Biochemist: The target is a bacterial addiction module antidote protein of the HigA family, and the binder is an 80-residue minibinder.

Target sequence: MKEIRISTHPGVILKEEFIVPLGITQAQLSKDLDVGIKTLSELYNEKRGITPLMALKLSEYFGTTPQFWLNLQNAYDLYKTYQKEKEALSKIAHKVA

Starting design: MDELTPRDRELFDQFVALEESGKGLGVAALAKANPSRRAVRRMLRAYERYYPDRPEYEKILRKLHIAADGQPDPDDEDEQ

Folding the sequences together gives this model.
Amino acid sequence: MKEIRISTHPGVILKEEFIVPLGITQAQLSKDLDVGIKTLSELYNEKRGITPLMALKLSEYFGTTPQFWLNLQNAYDLYKTYQKEKEALSKIAHKVA
Amino acid sequence: MDELTPRDRELFDQFVALEESGKGLGVAALAKANPSRRAVRRMLRAYERYYPDRPEYEKILRKLHIAADGQPDPDDEDEQ
Repeated sequence: MKEIRISTHPGVILKEEFIVPLGITQAQLSKDLDVGIKTLSELYNEKRGITPLMALKLSEYFGTTPQFWLNLQNAYDLYKTYQKEKEALSKIAHKVA
Repeated sequence: MDELTPRDRELFDQFVALEESGKGLGVAALAKANPSRRAVRRMLRAYERYYPDRPEYEKILRKLHIAADGQPDPDDEDEQ
């Protein structure tokens, strides 16, 4: 039986793997990215997704690619949507087979 | 034989060293290096072989595998 793995929200990755280890305060990040403190709080609490603009800002700030952030966001969104829509999706017939 | 390339081994050893330091900077360092998805998978296999007693590293590497940019892997030139 397959183990189902929860996709981690990219805002949690940002907080736990970048911000906290680097000792960056939320106020400092808000200033450096020109992003509201509320926006950052919502990212950290999984209430807001990473937009392409935010991915570009984070990639410039941390030296990643923007795709690093967008791939995480996409995986999280697919997981959450699949969990919500699993039954309805199972009713869609395969057209190309 | 199909273990880590020298490049991937250097990155893997750096990741392990950073995580062992307790500073938690391994993900940031690997993300900056932008390894291919296949390179991260090879790191996962190396991790299971050499550090089976550190399950937290596996969790971290799996997150990086999801995030991997798909940058061309030099070792994949023969795949087609």

How does the design sit?

Structural biologist: The complexes are all predicted, and each effect on binding is estimated from the modelled interface rather than measured. The binder covers a mostly helical, rather hydrophobic patch. Its loop residue L25 lies against target P21 and L22. From helix 2, V27 meets target E17 and F18, A28 meets target F18, and A31 meets target F68. Helix 4 rests on target I13, F68 and L72, and its backbone hydrogen-bonds to target N71.

Biochemist: Each mutant is built on the best binder so far, the incumbent, and compared with it. What does the swap A28K do?

Structural biologist: Predicted affinity decreases sharply. The alanine sits against target F18, whereas the lysine mutant cannot be placed reliably. A charged group probably suits that aromatic surface poorly.

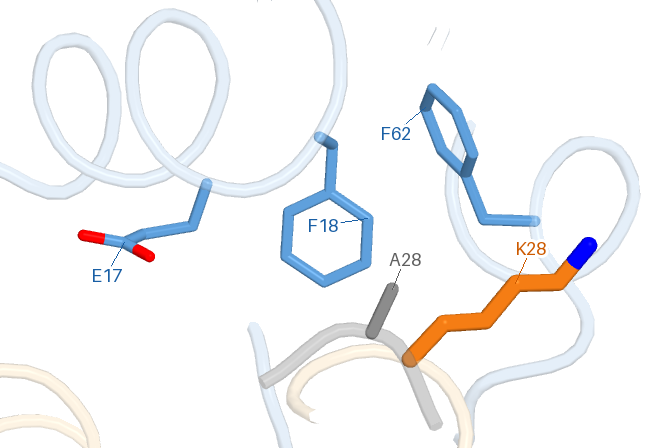
A28K beside target E17, F18 and F62, with the old side chain gray, the new one orange and target residues blue. In every panel, a dashed line is a polar contact in that particular model; the description keeps to bonds found in a majority of the models.

Biochemist: What about K23Y?

Structural biologist: It is predicted to bind far worse. This loop lysine only grazes target P21, yet with tyrosine no dependable complex emerges. So slight a contact doesn't explain the loss.

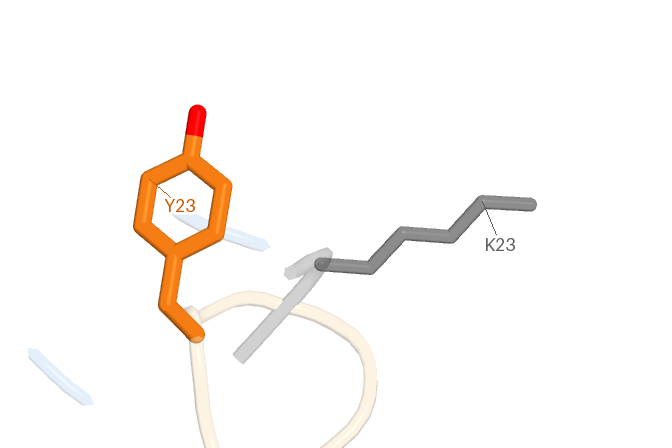
K23Y, with the mutant laid onto the incumbent's pose.

Biochemist: And G24H/A67Q?

Structural biologist: There is a large decrease in predicted affinity, and the docking becomes uncertain. Binder G24 skims target E17 and P21, while binder A67 nestles against target F68 and L72 and hydrogen-bonds through its backbone to target N71. Either larger residue might crowd the fit.

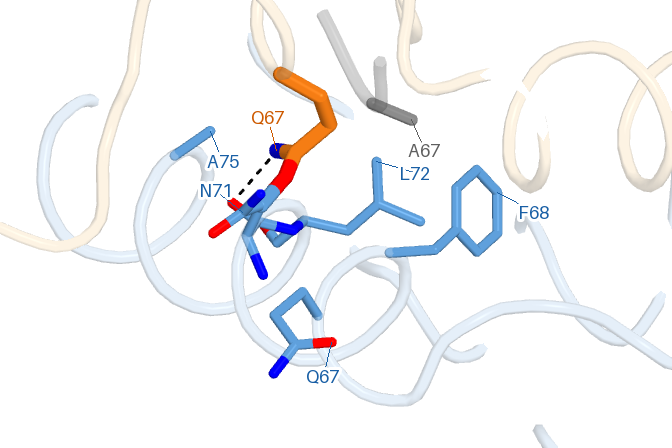
A67Q among target Q67, F68, N71, L72 and A75.

Biochemist: How does L25I fare?

Structural biologist: Predicted affinity is essentially unchanged. Isoleucine covers target P21 and L22 as leucine does, so this nonpolar spot seems to accept either branching pattern. The incumbent keeps leucine.

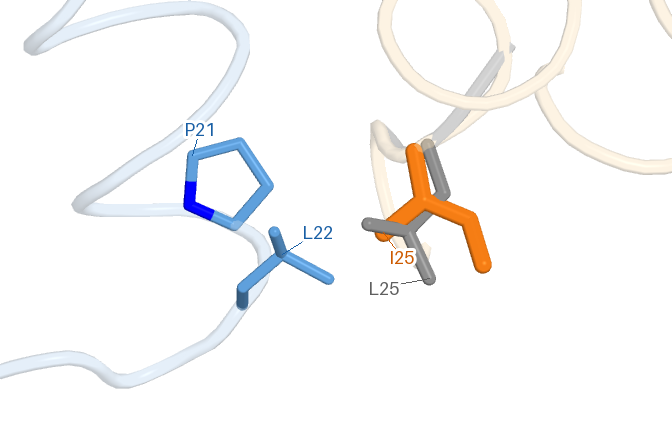
L25I against target P21 and L22.

Biochemist: What happens with K23L?

Structural biologist: This mutant is predicted to bind much worse. The lysine's faint touch on target P21 gives way to a complex with no trustworthy arrangement. Since tyrosine does the same, the loop may prefer a charged, water-exposed residue here, though the contacts don't establish that.

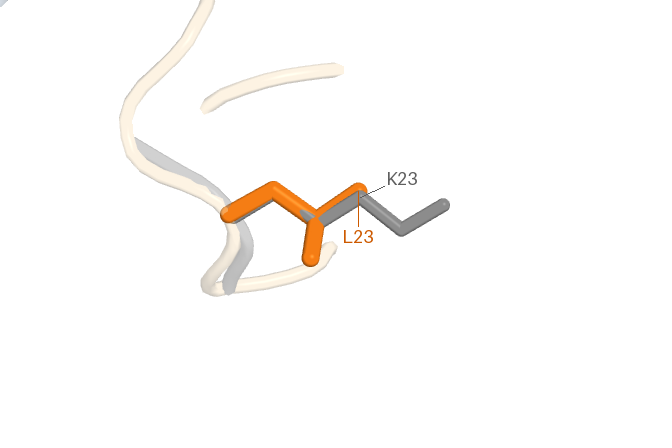
K23L, with the mutant superimposed on the incumbent's pose.

Biochemist: And A28P/H65E?

Structural biologist: Predicted affinity increases greatly, and this becomes the incumbent. Proline keeps the alanine's contact with target F18 and adds target E17. Binder H65 has no consistent partner, while its glutamate replacement just reaches target R5. A compact nonpolar ring and a complementary charge could each help, but their shares cannot be separated.

The binder also shifts. Its A31 gains target T64 and its R62 hydrogen-bonds to target T8, although its E19 comes near the like-charged target E17. Binder K63 leaves target I13, and binder L64 and A67 ease away from target F68.

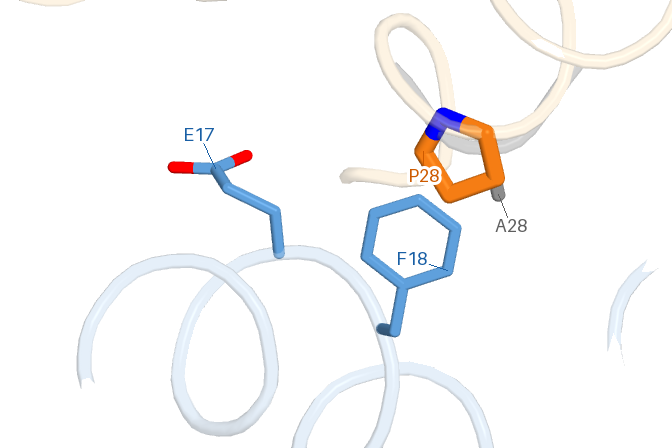
A28P beside target E17 and F18.

Biochemist: What does P28I/D69A do?

Structural biologist: It is predicted to bind about equally well, so neither swap is kept. Isoleucine holds target E17 and F18 and adds target L22, suggesting that size alone isn't lysine's problem at position 28. Binder D69 has a salt bridge to target R5 and leans on target A75; alanine meets target I6 instead. The swaps could be neutral or could cancel.

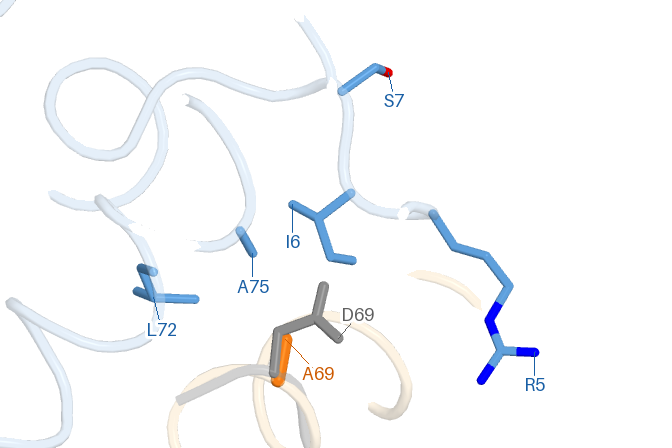
D69A with target R5, I6, S7, L72 and A75.

Biochemist: How about L25R/G70F?

Structural biologist: Predicted affinity decreases steeply. Arginine retains target L22 but loses target P21. Phenylalanine preserves the glycine's backbone hydrogen bond to target N71 and adds target F68 and L72, yet binder A31 loses target T64 and binder D69 loses target A75. Charge on a nonpolar patch, or a ring displacing its neighbours, could outweigh the new packing.

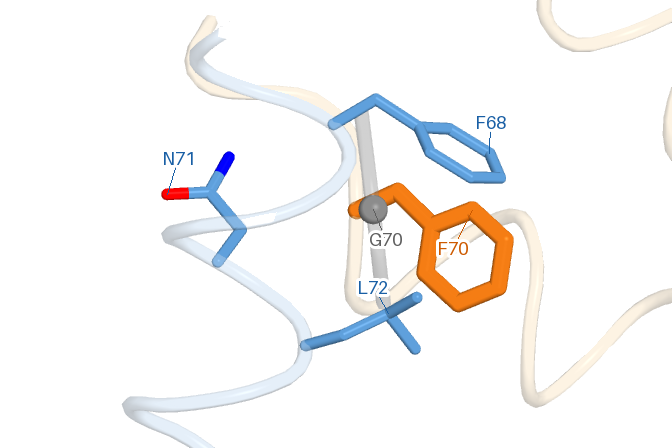
G70F with target F68, N71 and L72.

Biochemist: And G24S?

Structural biologist: Predicted affinity holds about level, and glycine stays. Both residues only brush target E17 and P21, so there seems to be room for a small side chain. Binder D69 slips off target A75 at no evident cost.

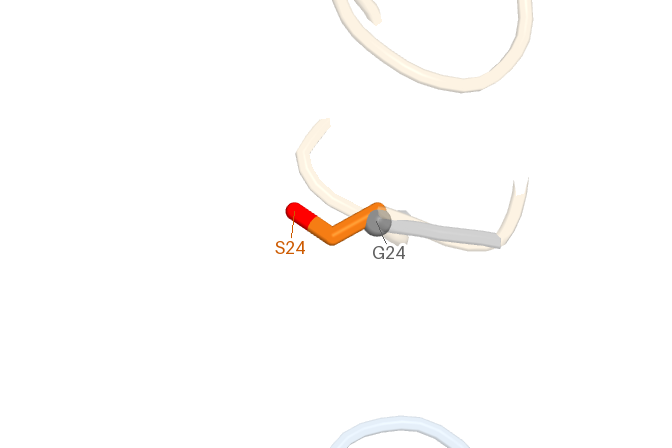
A close-up of the binder swap G24S.

Biochemist: What comes of A31L/R37W?

Structural biologist: The pair is predicted to bind far worse. Alanine touches target T64 and F68, but leucine keeps only the latter. Tryptophan loses the arginine's light contact with target N71 and finds no steady substitute. Binder I66 does gain target L72. Leucine may be too large for the alanine's niche, but either swap could be responsible.

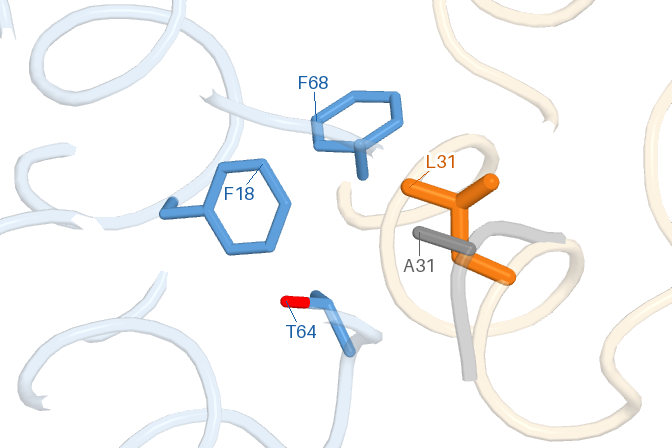
A31L among target F18, T64 and F68.

Biochemist: And A31I/K63R?

Structural biologist: Predicted affinity decreases heavily, with no reliable placement of the binder. In the incumbent, A31 fits against target T64 and F68, and K63 lies along target E17, forming a salt bridge. Arginine keeps the charge but changes its geometry, and isoleucine adds branching near the backbone. Either might spoil the fit.

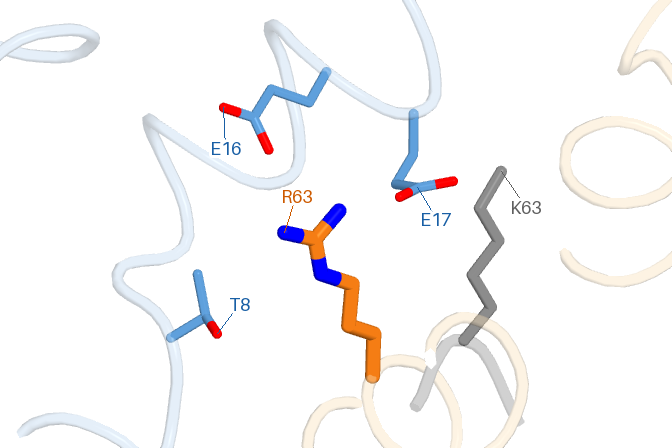
K63R near target T8, E16 and E17, with the mutant laid onto the incumbent's pose.

Biochemist: What about R37D/R62H?

Structural biologist: That mutant is predicted to bind worse. Histidine keeps the hydrogen bond to target T8 and removes a like-charge pairing with target R5, which ought to be harmless. Aspartate gives up a glancing contact with target N71. The charge reversal may matter, but these contacts offer no clear explanation.

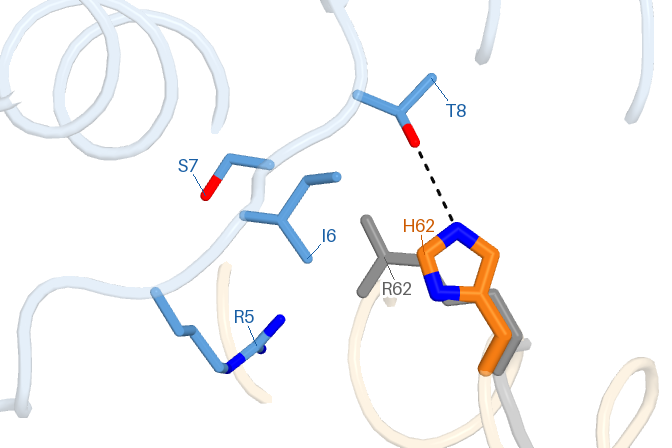
R62H alongside target R5, I6, S7 and T8.

Biochemist: What does D69A do alone?

Structural biologist: Predicted affinity increases, making this the incumbent. The salt bridge to target R5 goes, and alanine sits lightly among target I4, I6, N71, L72 and A75. Binder R37 now rests on target I4, and binder R62 is no longer close to target R5. In such nonpolar surroundings, stripping water from a carboxylate may cost more than its salt bridge returns. This also hints that P28I offsets the benefit in the earlier pair.

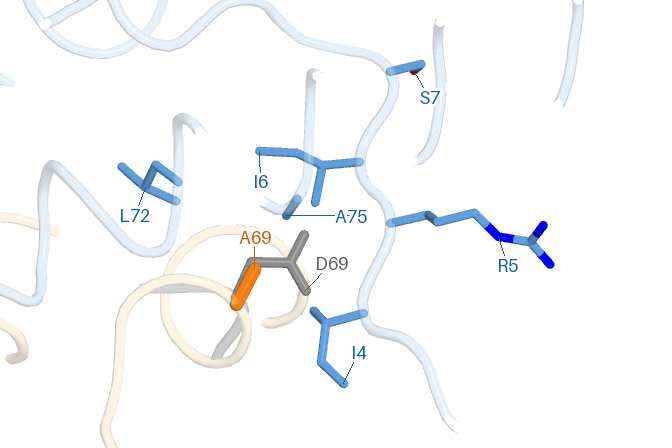
D69A among target I4, R5, I6, S7, L72 and A75.

Biochemist: How does L25W/I66Y fare?

Structural biologist: Predicted affinity decreases. Tryptophan keeps target P21 and L22 and hydrogen-bonds to that proline's backbone. Tyrosine keeps the isoleucine's partner, target I13, and adds target E17 and T8, hydrogen-bonding to the threonine. The binder shifts: its V27 gains target F18 and its A69 gains target I6, but its R37 loses target I4. The added contacts don't account for the result; perhaps the rings force a less favorable seating.

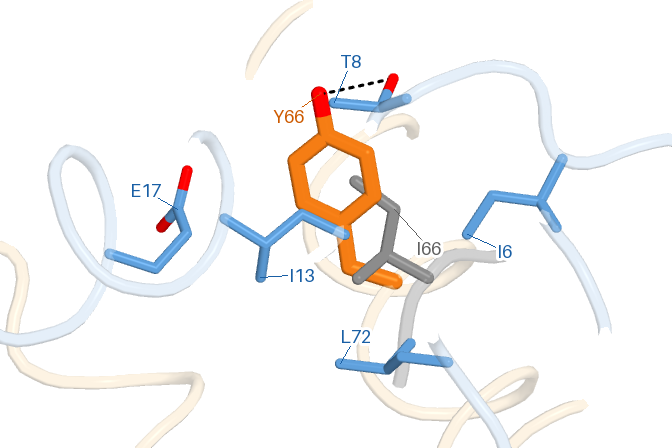
I66Y with target I6, T8, I13, E17 and L72.

Biochemist: And I66M/A67D?

Structural biologist: It is predicted to bind much worse, and its position on the target is unresolved. The incumbent's I66 rests on target I13, with its A67 at the edge of target F68. A carboxylate near that ring could be costly, as could methionine's flexibility.

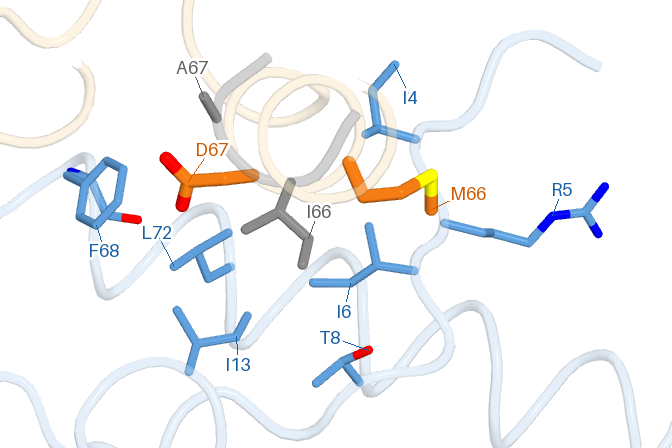
I66M/A67D laid onto the incumbent's pose, with target I4, R5, I6, T8, I13, F68 and L72.

Biochemist: What happens with G70N?

Structural biologist: A large decrease in predicted affinity follows. The glycine's backbone hydrogen bond to target N71 disappears, and asparagine instead bonds to target T65 and lies against target F68. As the binder moves, its V27 gains target F18, its K32 meets target G63, and its E65 forms a salt bridge with target R5. However, its A31 loses target T64 and its R37 loses target I4. Glycine probably permits a close fit that a side chain disturbs.

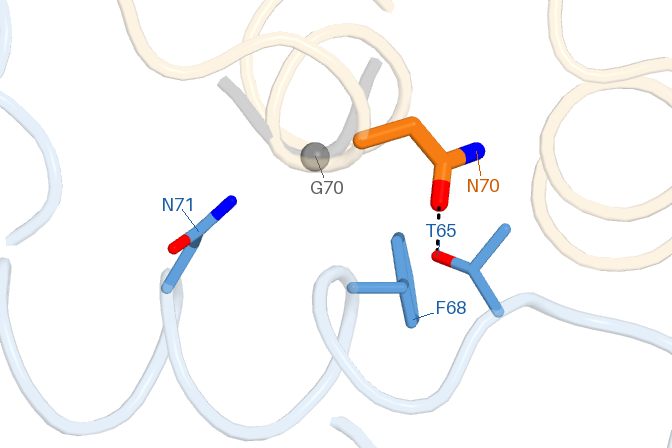
G70N with target T65, F68 and N71, the incumbent being laid onto the new pose.

Biochemist: How about K23F/A69L?

Structural biologist: Predicted affinity decreases sharply. Phenylalanine, like lysine, hardly reaches target P21. Leucine trades the alanine's scattered light contacts for firmer contact with target A75. Binder V27 gains target F18, while binder R37 loses target I4. The earlier swaps at position 23 make phenylalanine a suspect, though leucine's bulk may contribute.

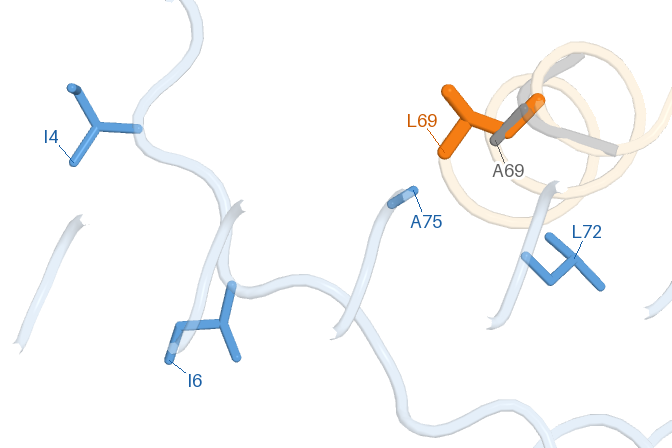
A69L among target I4, I6, L72 and A75.

Biochemist: And A31N/P72L?

Structural biologist: This mutant is predicted to bind far worse. Asparagine loses the alanine's hold on target T64 and F68, and leucine loses the proline's slight touch on target N71. The binder shifts, parting its P28 from target E17 and its R37 from target I4. A polar amide may not suit the niche, or the loop may need proline's stiffness.

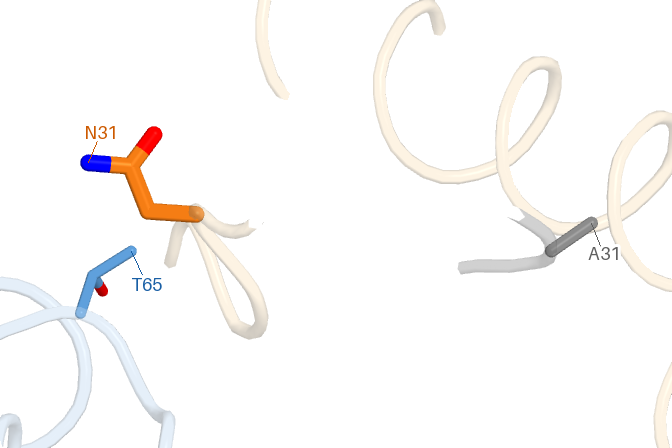
A31N near target T65, with the incumbent laid onto the new pose.

Biochemist: Which design comes out best overall?

Structural biologist: The one carrying A28P/H65E/D69A. It is predicted to bind far better than the starting design, and its interface is modelled with confidence.

Final sequence: MDELTPRDRELFDQFVALEESGKGLGVPALAKANPSRRAVRRMLRAYERYYPDRPEYEKILRKLEIAAAGQPDPDDEDEQ

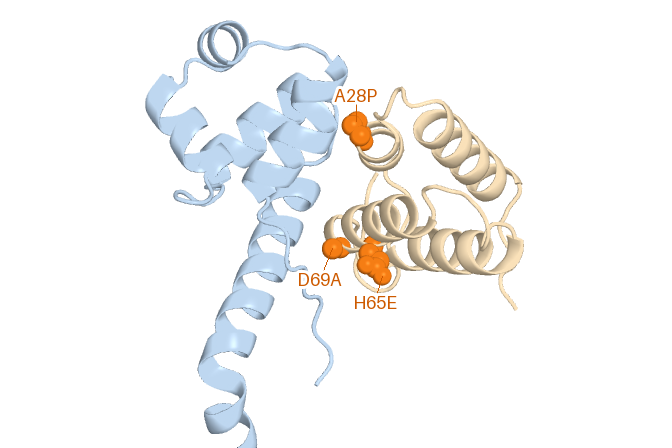
The whole final complex, with the target pale blue, the binder pale orange and the side chains changed by A28P/H65E/D69A as orange spheres.

Biochemist: So what does this target want from a binder?

Structural biologist: The predictions favor compact nonpolar side chains: leucine or isoleucine at binder position 25 for target P21 and L22, binder V27 and P28 over the target's E17 and F18 patch, binder A31 against target T64 and F68, and binder I66 on target I13. Around these, binder K63 pairs with target E17, binder R37 leans on target I4, and the backbone of binder G70 bonds to target N71.

On the binder, they also favor alanine over aspartate at 69, lysine at 23 and glycine at 70. They argue against lysine at 28, tyrosine or leucine at 23, and asparagine at 70. Larger residues at 31 and 67 look risky too, though that evidence comes only from paired swaps. Here, extra bulk often adds contacts without improving predicted affinity.